Client: How does a small binder cover a site that mixes oily and aromatic side chains with charged and polar ones? The target is a DUF4375 domain-containing protein from Cryomorphaceae.

Target sequence: MITLFGRKKLTENTIANIFVNSLVDLVDKGFEDVAELIRTDPSFVRSPQIDPNNSDPFLLILVAGNISYIPKYFNSGQDRRIIELSMEKLANMYDMEKLEFATLVKEYKTLMTRLNHPSKNTLYAMSKAVFAKYNLNEFQEEYFRDLNTPNPIFLKKMNEIMEHFIWNWEAFFDKYKVSS

Starting minibinder: MPLRSSRKHREEIRRKLMRENRDDDDDSITEKEYLFMIFEFFGGENGRNPSEFFLRILLKIFFS

A model of the two together, with the target as the first chain:
Amino acid sequence: MITLFGRKKLTENTIANIFVNSLVDLVDKGFEDVAELIRTDPSFVRSPQIDPNNSDPFLLILVAGNISYIPKYFNSGQDRRIIELSMEKLANMYDMEKLEFATLVKEYKTLMTRLNHPSKNTLYAMSKAVFAKYNLNEFQEEYFRDLNTPNPIFLKKMNEIMEHFIWNWEAFFDKYKVSS
Amino acid sequence: MPLRSSRKHREEIRRKLMRENRDDDDDSITEKEYLFMIFEFFGGENGRNPSEFFLRILLKIFFS
């Protein structure tokens, strides 16, 4: 049967390298375009003042969101090792100690959980975190601004944007598997 | 509050990690395969049909 051909095997370290490289690459090359989409969204009565070079909050939101999916797709033990490898590689990329970087990611995860309560949808948490970290509320019409609540139309658009930055582990495992 | 690295530093580390991937015998990943993975795994629910906004980002990565 054709479907019995083996998937290419990758080590946990190689998977972590690719995962981390791709996230950082997307942010470094793509945040400018994300910022432009937000600045021009018709949901705002005043264009949000987002510095296209201020990508650090966006990176941390993506990291916090993406690592939350790892336990769903890897065996216990593998998931922890890949997360630890990823934190080490990210810390090195951002010239930080591993514990320092991991603490910052945990702060973002905590914020995302609080903003998203009672929803447990990670994508929605990421979108709400972008809204909060970039202070988008002050640019909304008075009704939503006074409630300190994202316009639902904007939030739906933000969810569509953020979904592009989520690593699809199901698609990954269609073609690869972890070396034993 | 801000992360402590320049884009140049991150690119240097990224290249180092990609060299690690190419140096493995059985699980080597070429730069072209890496770019394919970004396209396949980050293309949203449409997979190989990313939105125009995201396609521009992918092209920046591919032709950088």

Consultant: It has to bury the nonpolar patches while offering partners to the polar groups it covers. Every structure and binding outcome here comes from computation, not measurement.

Client: The first step changes the binder's Ile13 to Lys and Asn21 to Gly.

Consultant: Predicted binding is about unchanged, so the start remains the incumbent. In the first helix, Lys13 still lies against the target's Met93, adding a salt bridge to Asp95 and a hydrogen bond to Asn92. Gly21 gives up its bond to target Asn17, perhaps offsetting that.

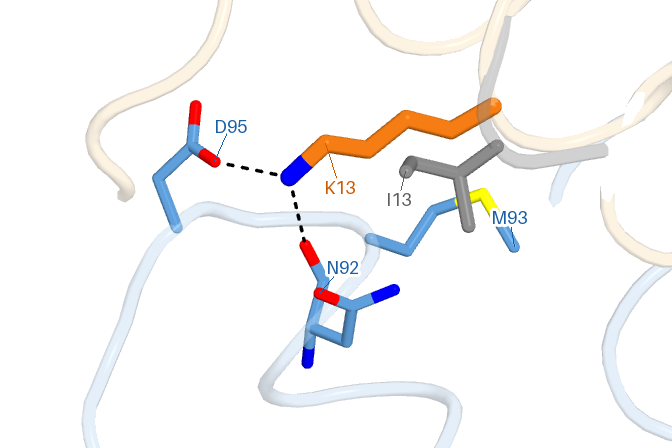
Ile13 to Lys near target Asn92, Met93 and Asp95, with the old side chain gray, the new orange and target residues blue. Throughout, dashed lines are the polar contacts of just the one model drawn; only those that persist from model to model count as bonds in the text.

Client: What about Leu3 to Asp and Asp27 to Glu, both in binder loops?

Consultant: The predicted effect is neutral. Asp3 leaves the target's Leu60, Tyr94 and Met96, but binder Met1 moves onto the first two, possibly compensating. Glu27 trades hydrogen bonds with target Thr11 and Thr14 for contact with Lys8 and Lys9.

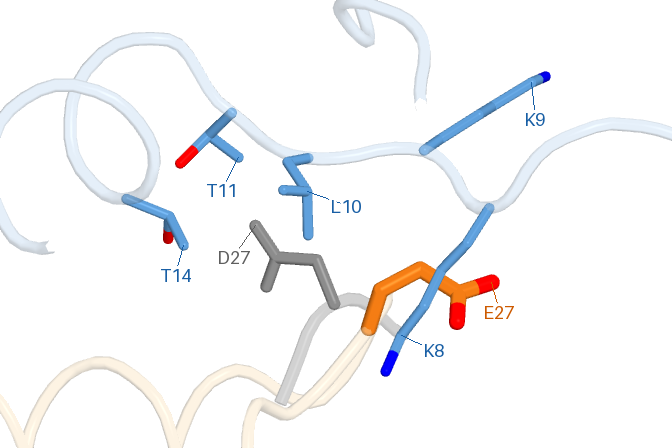
Asp27 to Glu beside target Lys8, Lys9, Leu10, Thr11 and Thr14.

Client: Phe54 to Lys and Ile61 to Gln, in the third helix?

Consultant: That is predicted to diminish binding sharply. Phe54 covers the target's Leu26, His164 and Phe165, whereas lysine only grazes His164. Gln61 hydrogen-bonds to target Asp25 and Lys29 but leaves Leu26. Lost nonpolar burial is the likely cost, though neither change is isolated.

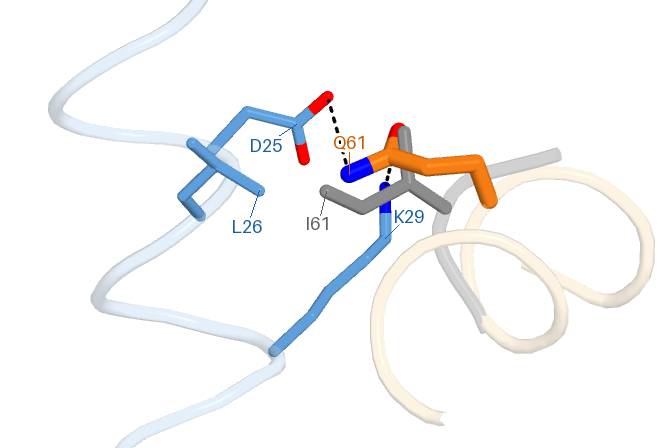
Ile61 to Gln with target Asp25, Leu26 and Lys29.

Client: Asp27 to Val with Phe53 to Leu?

Consultant: They come out level in the prediction. Val27 rests on target Leu10 and Thr14 without the aspartate's hydrogen bonds. Leu53 loses target His164 and Phe165 but keeps Leu37 and Ile161 and adds Asp33 and Val34, so an aliphatic chain seems adequate there.

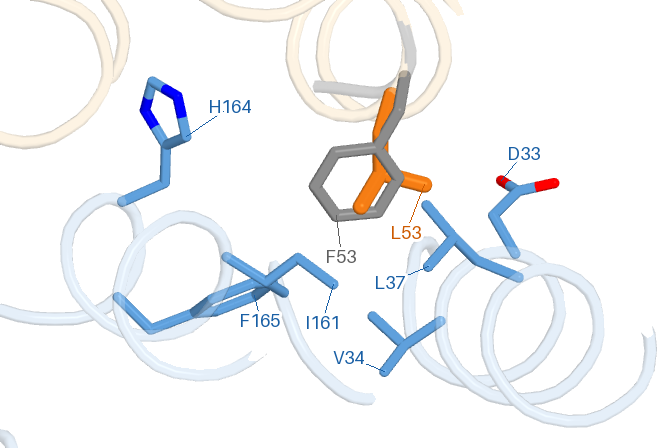
Phe53 to Leu among target Asp33, Val34, Leu37, Ile161, His164 and Phe165.

Client: Pro2 to Leu and Leu17 to Tyr?

Consultant: This is expected to be a stronger binder, and becomes the incumbent. Leu2 settles against target Asp56 and Pro57, where proline hardly reaches. Tyr17, in the first helix, keeps leucine's contacts, adds target Met93, and hydrogen-bonds to Asn92 and the Lys89 backbone. A ring tipped with a hydroxyl plausibly suits this mixed surface, but either change could be responsible.

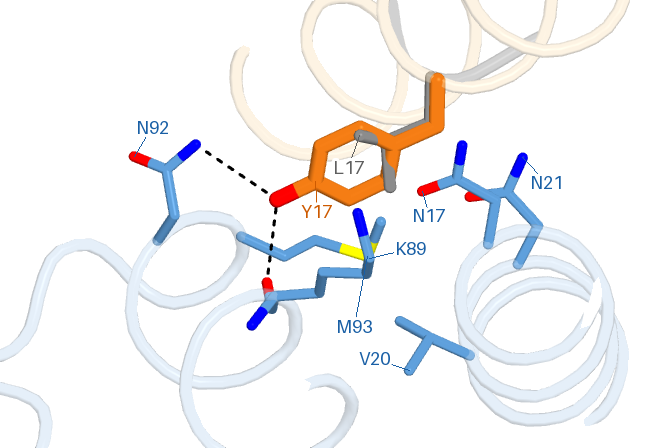
Leu17 to Tyr among target Asn17, Val20, Asn21, Lys89, Asn92 and Met93.

Client: Arg10 to Ala, Met18 to Arg and Phe36 to His?

Consultant: The predicted effect is negative. Arg10 lies along target Val24, Met93 and Tyr94 and pairs with Asp28, which alanine cannot do. His36 largely lets go of target Lys175. Arg18 gains a salt bridge to target Asp25, apparently too little to compensate.

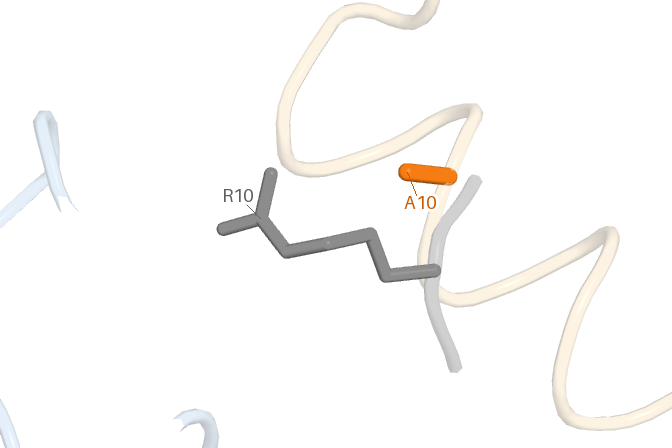
Arg10 to Ala, with the old binder overlaid on the new pose and no target residue near enough to draw.

Client: Arg10 to Leu, Asp27 to Phe and Pro50 to Leu?

Consultant: These are predicted to destabilize the complex greatly. Leu10 retains only target Tyr94, Phe27 swaps hydrogen bonds to Thr11 for packing on Lys9 and Leu10, and Leu50 finds no lasting partner. Since other replacements of Asp27 are tolerated, losing Arg10 is a reasonable suspect, though unproven.

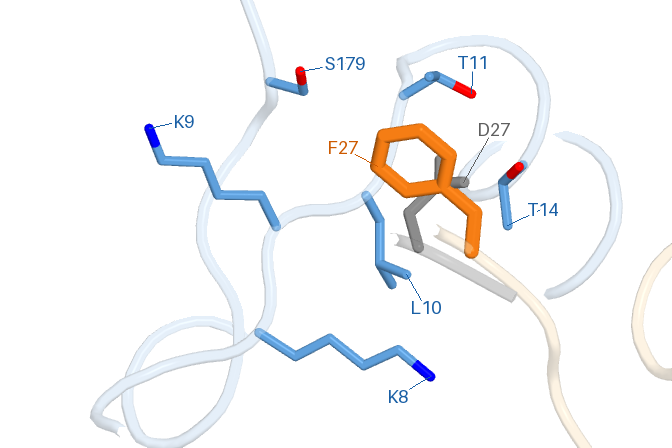
Asp27 to Phe near target Lys8, Lys9, Leu10, Thr11, Thr14 and Ser179.

Client: Tyr34 to Leu, Gly44 to Gln and Ile57 to Gln?

Consultant: That design comes out far behind in the prediction. In the second helix, Tyr34 hydrogen-bonds to target Asn21, Ser22 and Asp25, while leucine merely leans on Ile18 and Asn21. Gln44 loses glycine's backbone bonds to target Ile166 and Asn168. Gln57 keeps its neighbors and adds a bond to Asp33, so the other two changes look more costly.

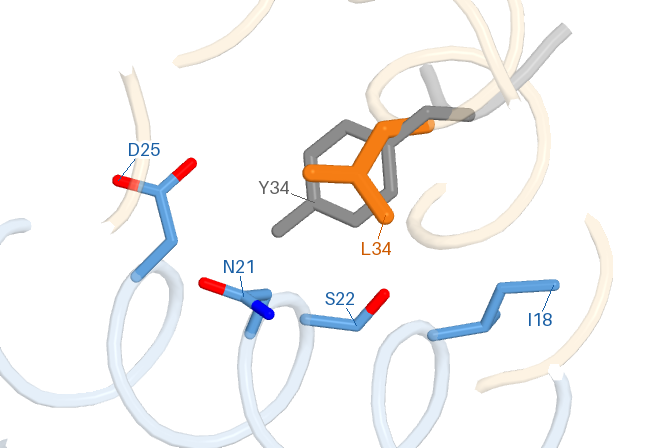
Tyr34 to Leu against target Ile18, Asn21, Ser22 and Asp25.

Client: The binder's Asp25 to Ser and Glu45 to Lys?

Consultant: Predicted binding holds steady. Loop position 25 has no persistent target contact either way. Lys45 removes a like-charge approach to target Glu163 but scarcely meets it, and the neighboring loop glycines lose backbone bonds to Ile166.

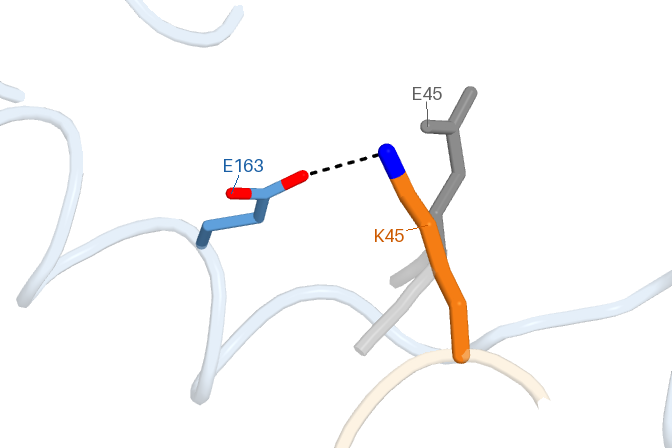
Glu45 to Lys near target Glu163.

Client: Arg14 to Lys and Met18 to Leu?

Consultant: The prediction shows no real difference. Lys14, in the first helix, preserves the salt bridge to target Asp25, although it sits near the positive Lys29. Position 18 goes from brushing target Asn21 to having no consistent partner.

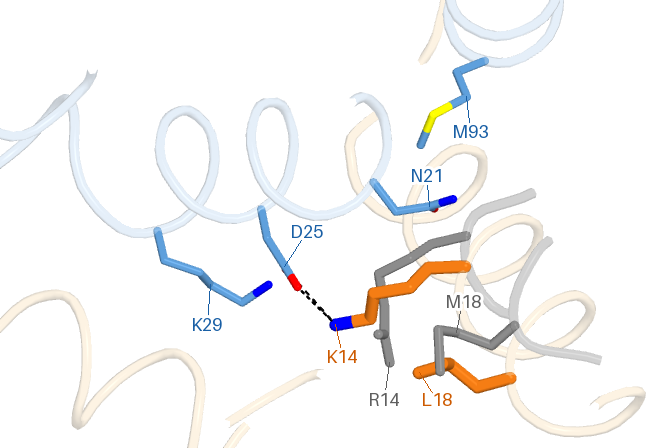
Arg14 to Lys and Met18 to Leu near target Asn21, Asp25, Lys29 and Met93.

Client: Arg15 to Lys and Ser51 to Pro?

Consultant: The complex is predicted to be about as stable as the incumbent's. Position 15 stays off the target. Pro51, just before the third helix, replaces hydrogen bonds to target His164 with packing, seemingly an even exchange.

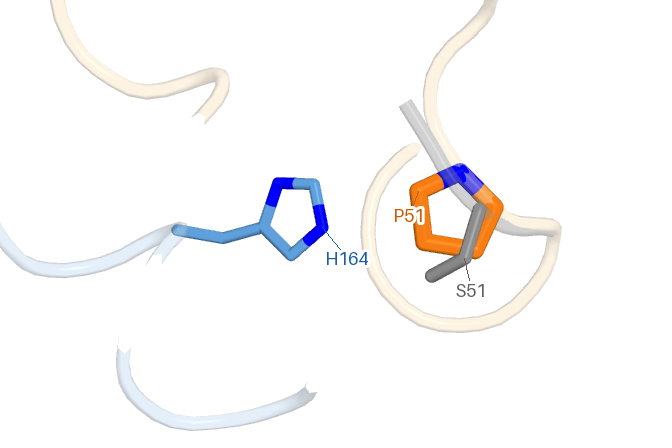
Ser51 to Pro beside target His164.

Client: Arg4 to Ile and Ile61 to Phe?

Consultant: This is expected to be a much weaker binder. Ile4, in the N-terminal loop, loses the salt bridge to target Glu100. Phe61 meets the same target residues as isoleucine, Asp25, Leu26 and Lys29. The ring may fit poorly, but the contacts don't explain so large a drop.

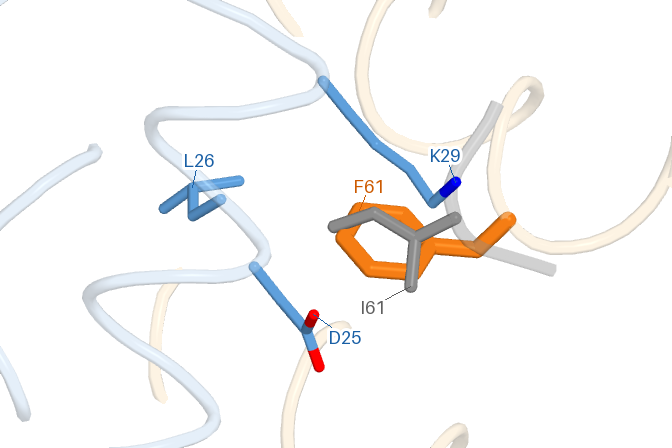
Ile61 to Phe against target Asp25, Leu26 and Lys29.

Client: Leu3 to Phe and Phe42 to Tyr?

Consultant: The predicted effect is negligible. Phe3 occupies leucine's patch and adds target Leu60. Tyr42, in the second helix, stays in the pocket lined by target Leu23, Leu26, Phe165 and Trp167, and hydrogen-bonds to Ser22 and the Leu23 backbone. Those bonds may only repay the cost of burying a hydroxyl. Binder Arg4 also loses its Glu100 bridge here, suggesting that link is dispensable.

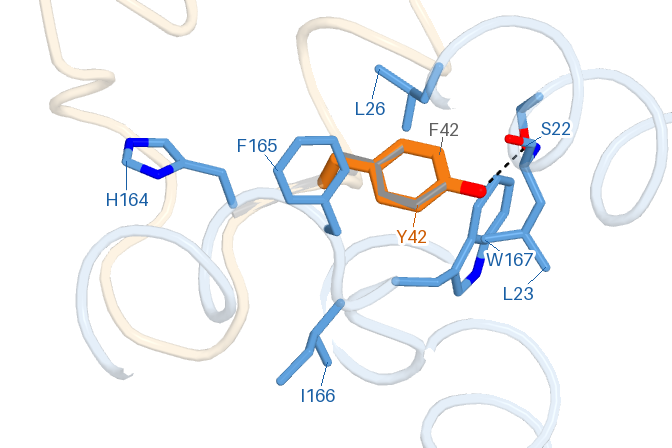
Phe42 to Tyr among target Ser22, Leu23, Leu26, His164, Phe165, Ile166 and Trp167.

Client: Glu12 to Lys, Arg14 to Lys and Ser51 to Pro?

Consultant: Together they are predicted to boost binding, giving a new incumbent. Lys14 keeps the bridge to target Asp25 and Pro51 rests on His164, as in their earlier, neutral steps. Lys12 makes no steady target contact, nor does the glutamate it replaces. Altered overall charge might help, but the contacts leave the gain unexplained.

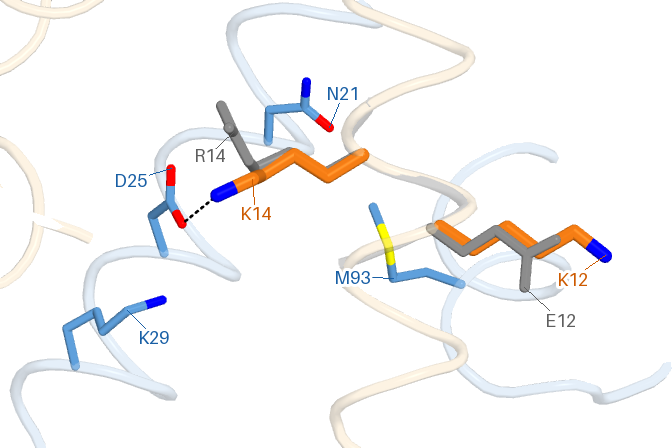
Arg14 to Lys and Glu12 to Lys, with target Asn21, Asp25, Lys29 and Met93.

Client: Met37 to Val, Phe41 to Trp and Phe53 to Val?

Consultant: They come out behind in the prediction. Trp41 leaves target Ala171, Phe172 and Tyr176 for the pocket that binder Phe42 fills in the incumbent. Val37 moves from target Ile18 and Tyr176 to Trp167 and Phe172, suggesting the second helix shifts. Val53 loses target Ile161, His164 and Phe165.

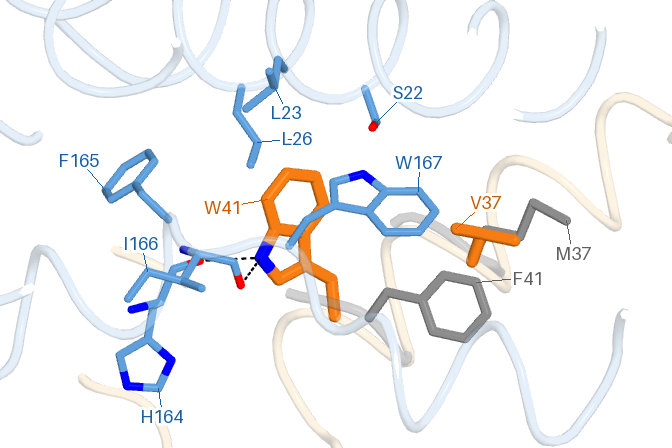
Phe41 to Trp and Met37 to Val, with target Ser22, Leu23, Leu26, His164, Phe165, Ile166 and Trp167.

Client: Which design is best overall?

Consultant: The incumbent, carrying Pro2 to Leu, Glu12 to Lys, Arg14 to Lys, Leu17 to Tyr and Ser51 to Pro. It is expected to be a much stronger binder than the start, with a confidently modelled interface.

Final sequence: MLLRSSRKHREKIKRKYMRENRDDDDDSITEKEYLFMIFEFFGGENGRNPPEFFLRILLKIFFS

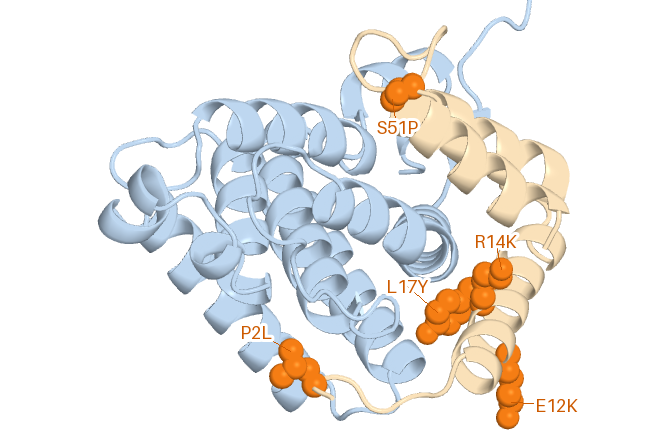
The final complex, target pale blue and binder pale orange, with side chains that differ from the start as orange spheres.

Client: So what does this target want?

Consultant: The predictions favor a nonpolar core: binder Phe41, Phe42 and Phe54 against the surface spanning target Leu26, His164, Phe165, Trp167 and Phe172, flanked by Met37, Phe53 and Ile61. Tyr at 42 and Leu at 53 appear acceptable.

Around that core, they favor side chains that both pack and make polar bonds: binder Tyr34 at target Ser22 and Asp25, Tyr17 at Lys89 and Met93, Arg10 at Asp28, and Lys or Arg at 14 facing Asp25. Leu2 adds nonpolar cover on target Pro57.

Though every step combines changes, the predictions argue against a charge at binder position 54, Gln or Phe at 61, removing Arg10 or Tyr34, and enlarging Phe41 while shrinking Met37 and Phe53. Extra polar bonds do not reliably improve predicted binding, especially where packing is given up.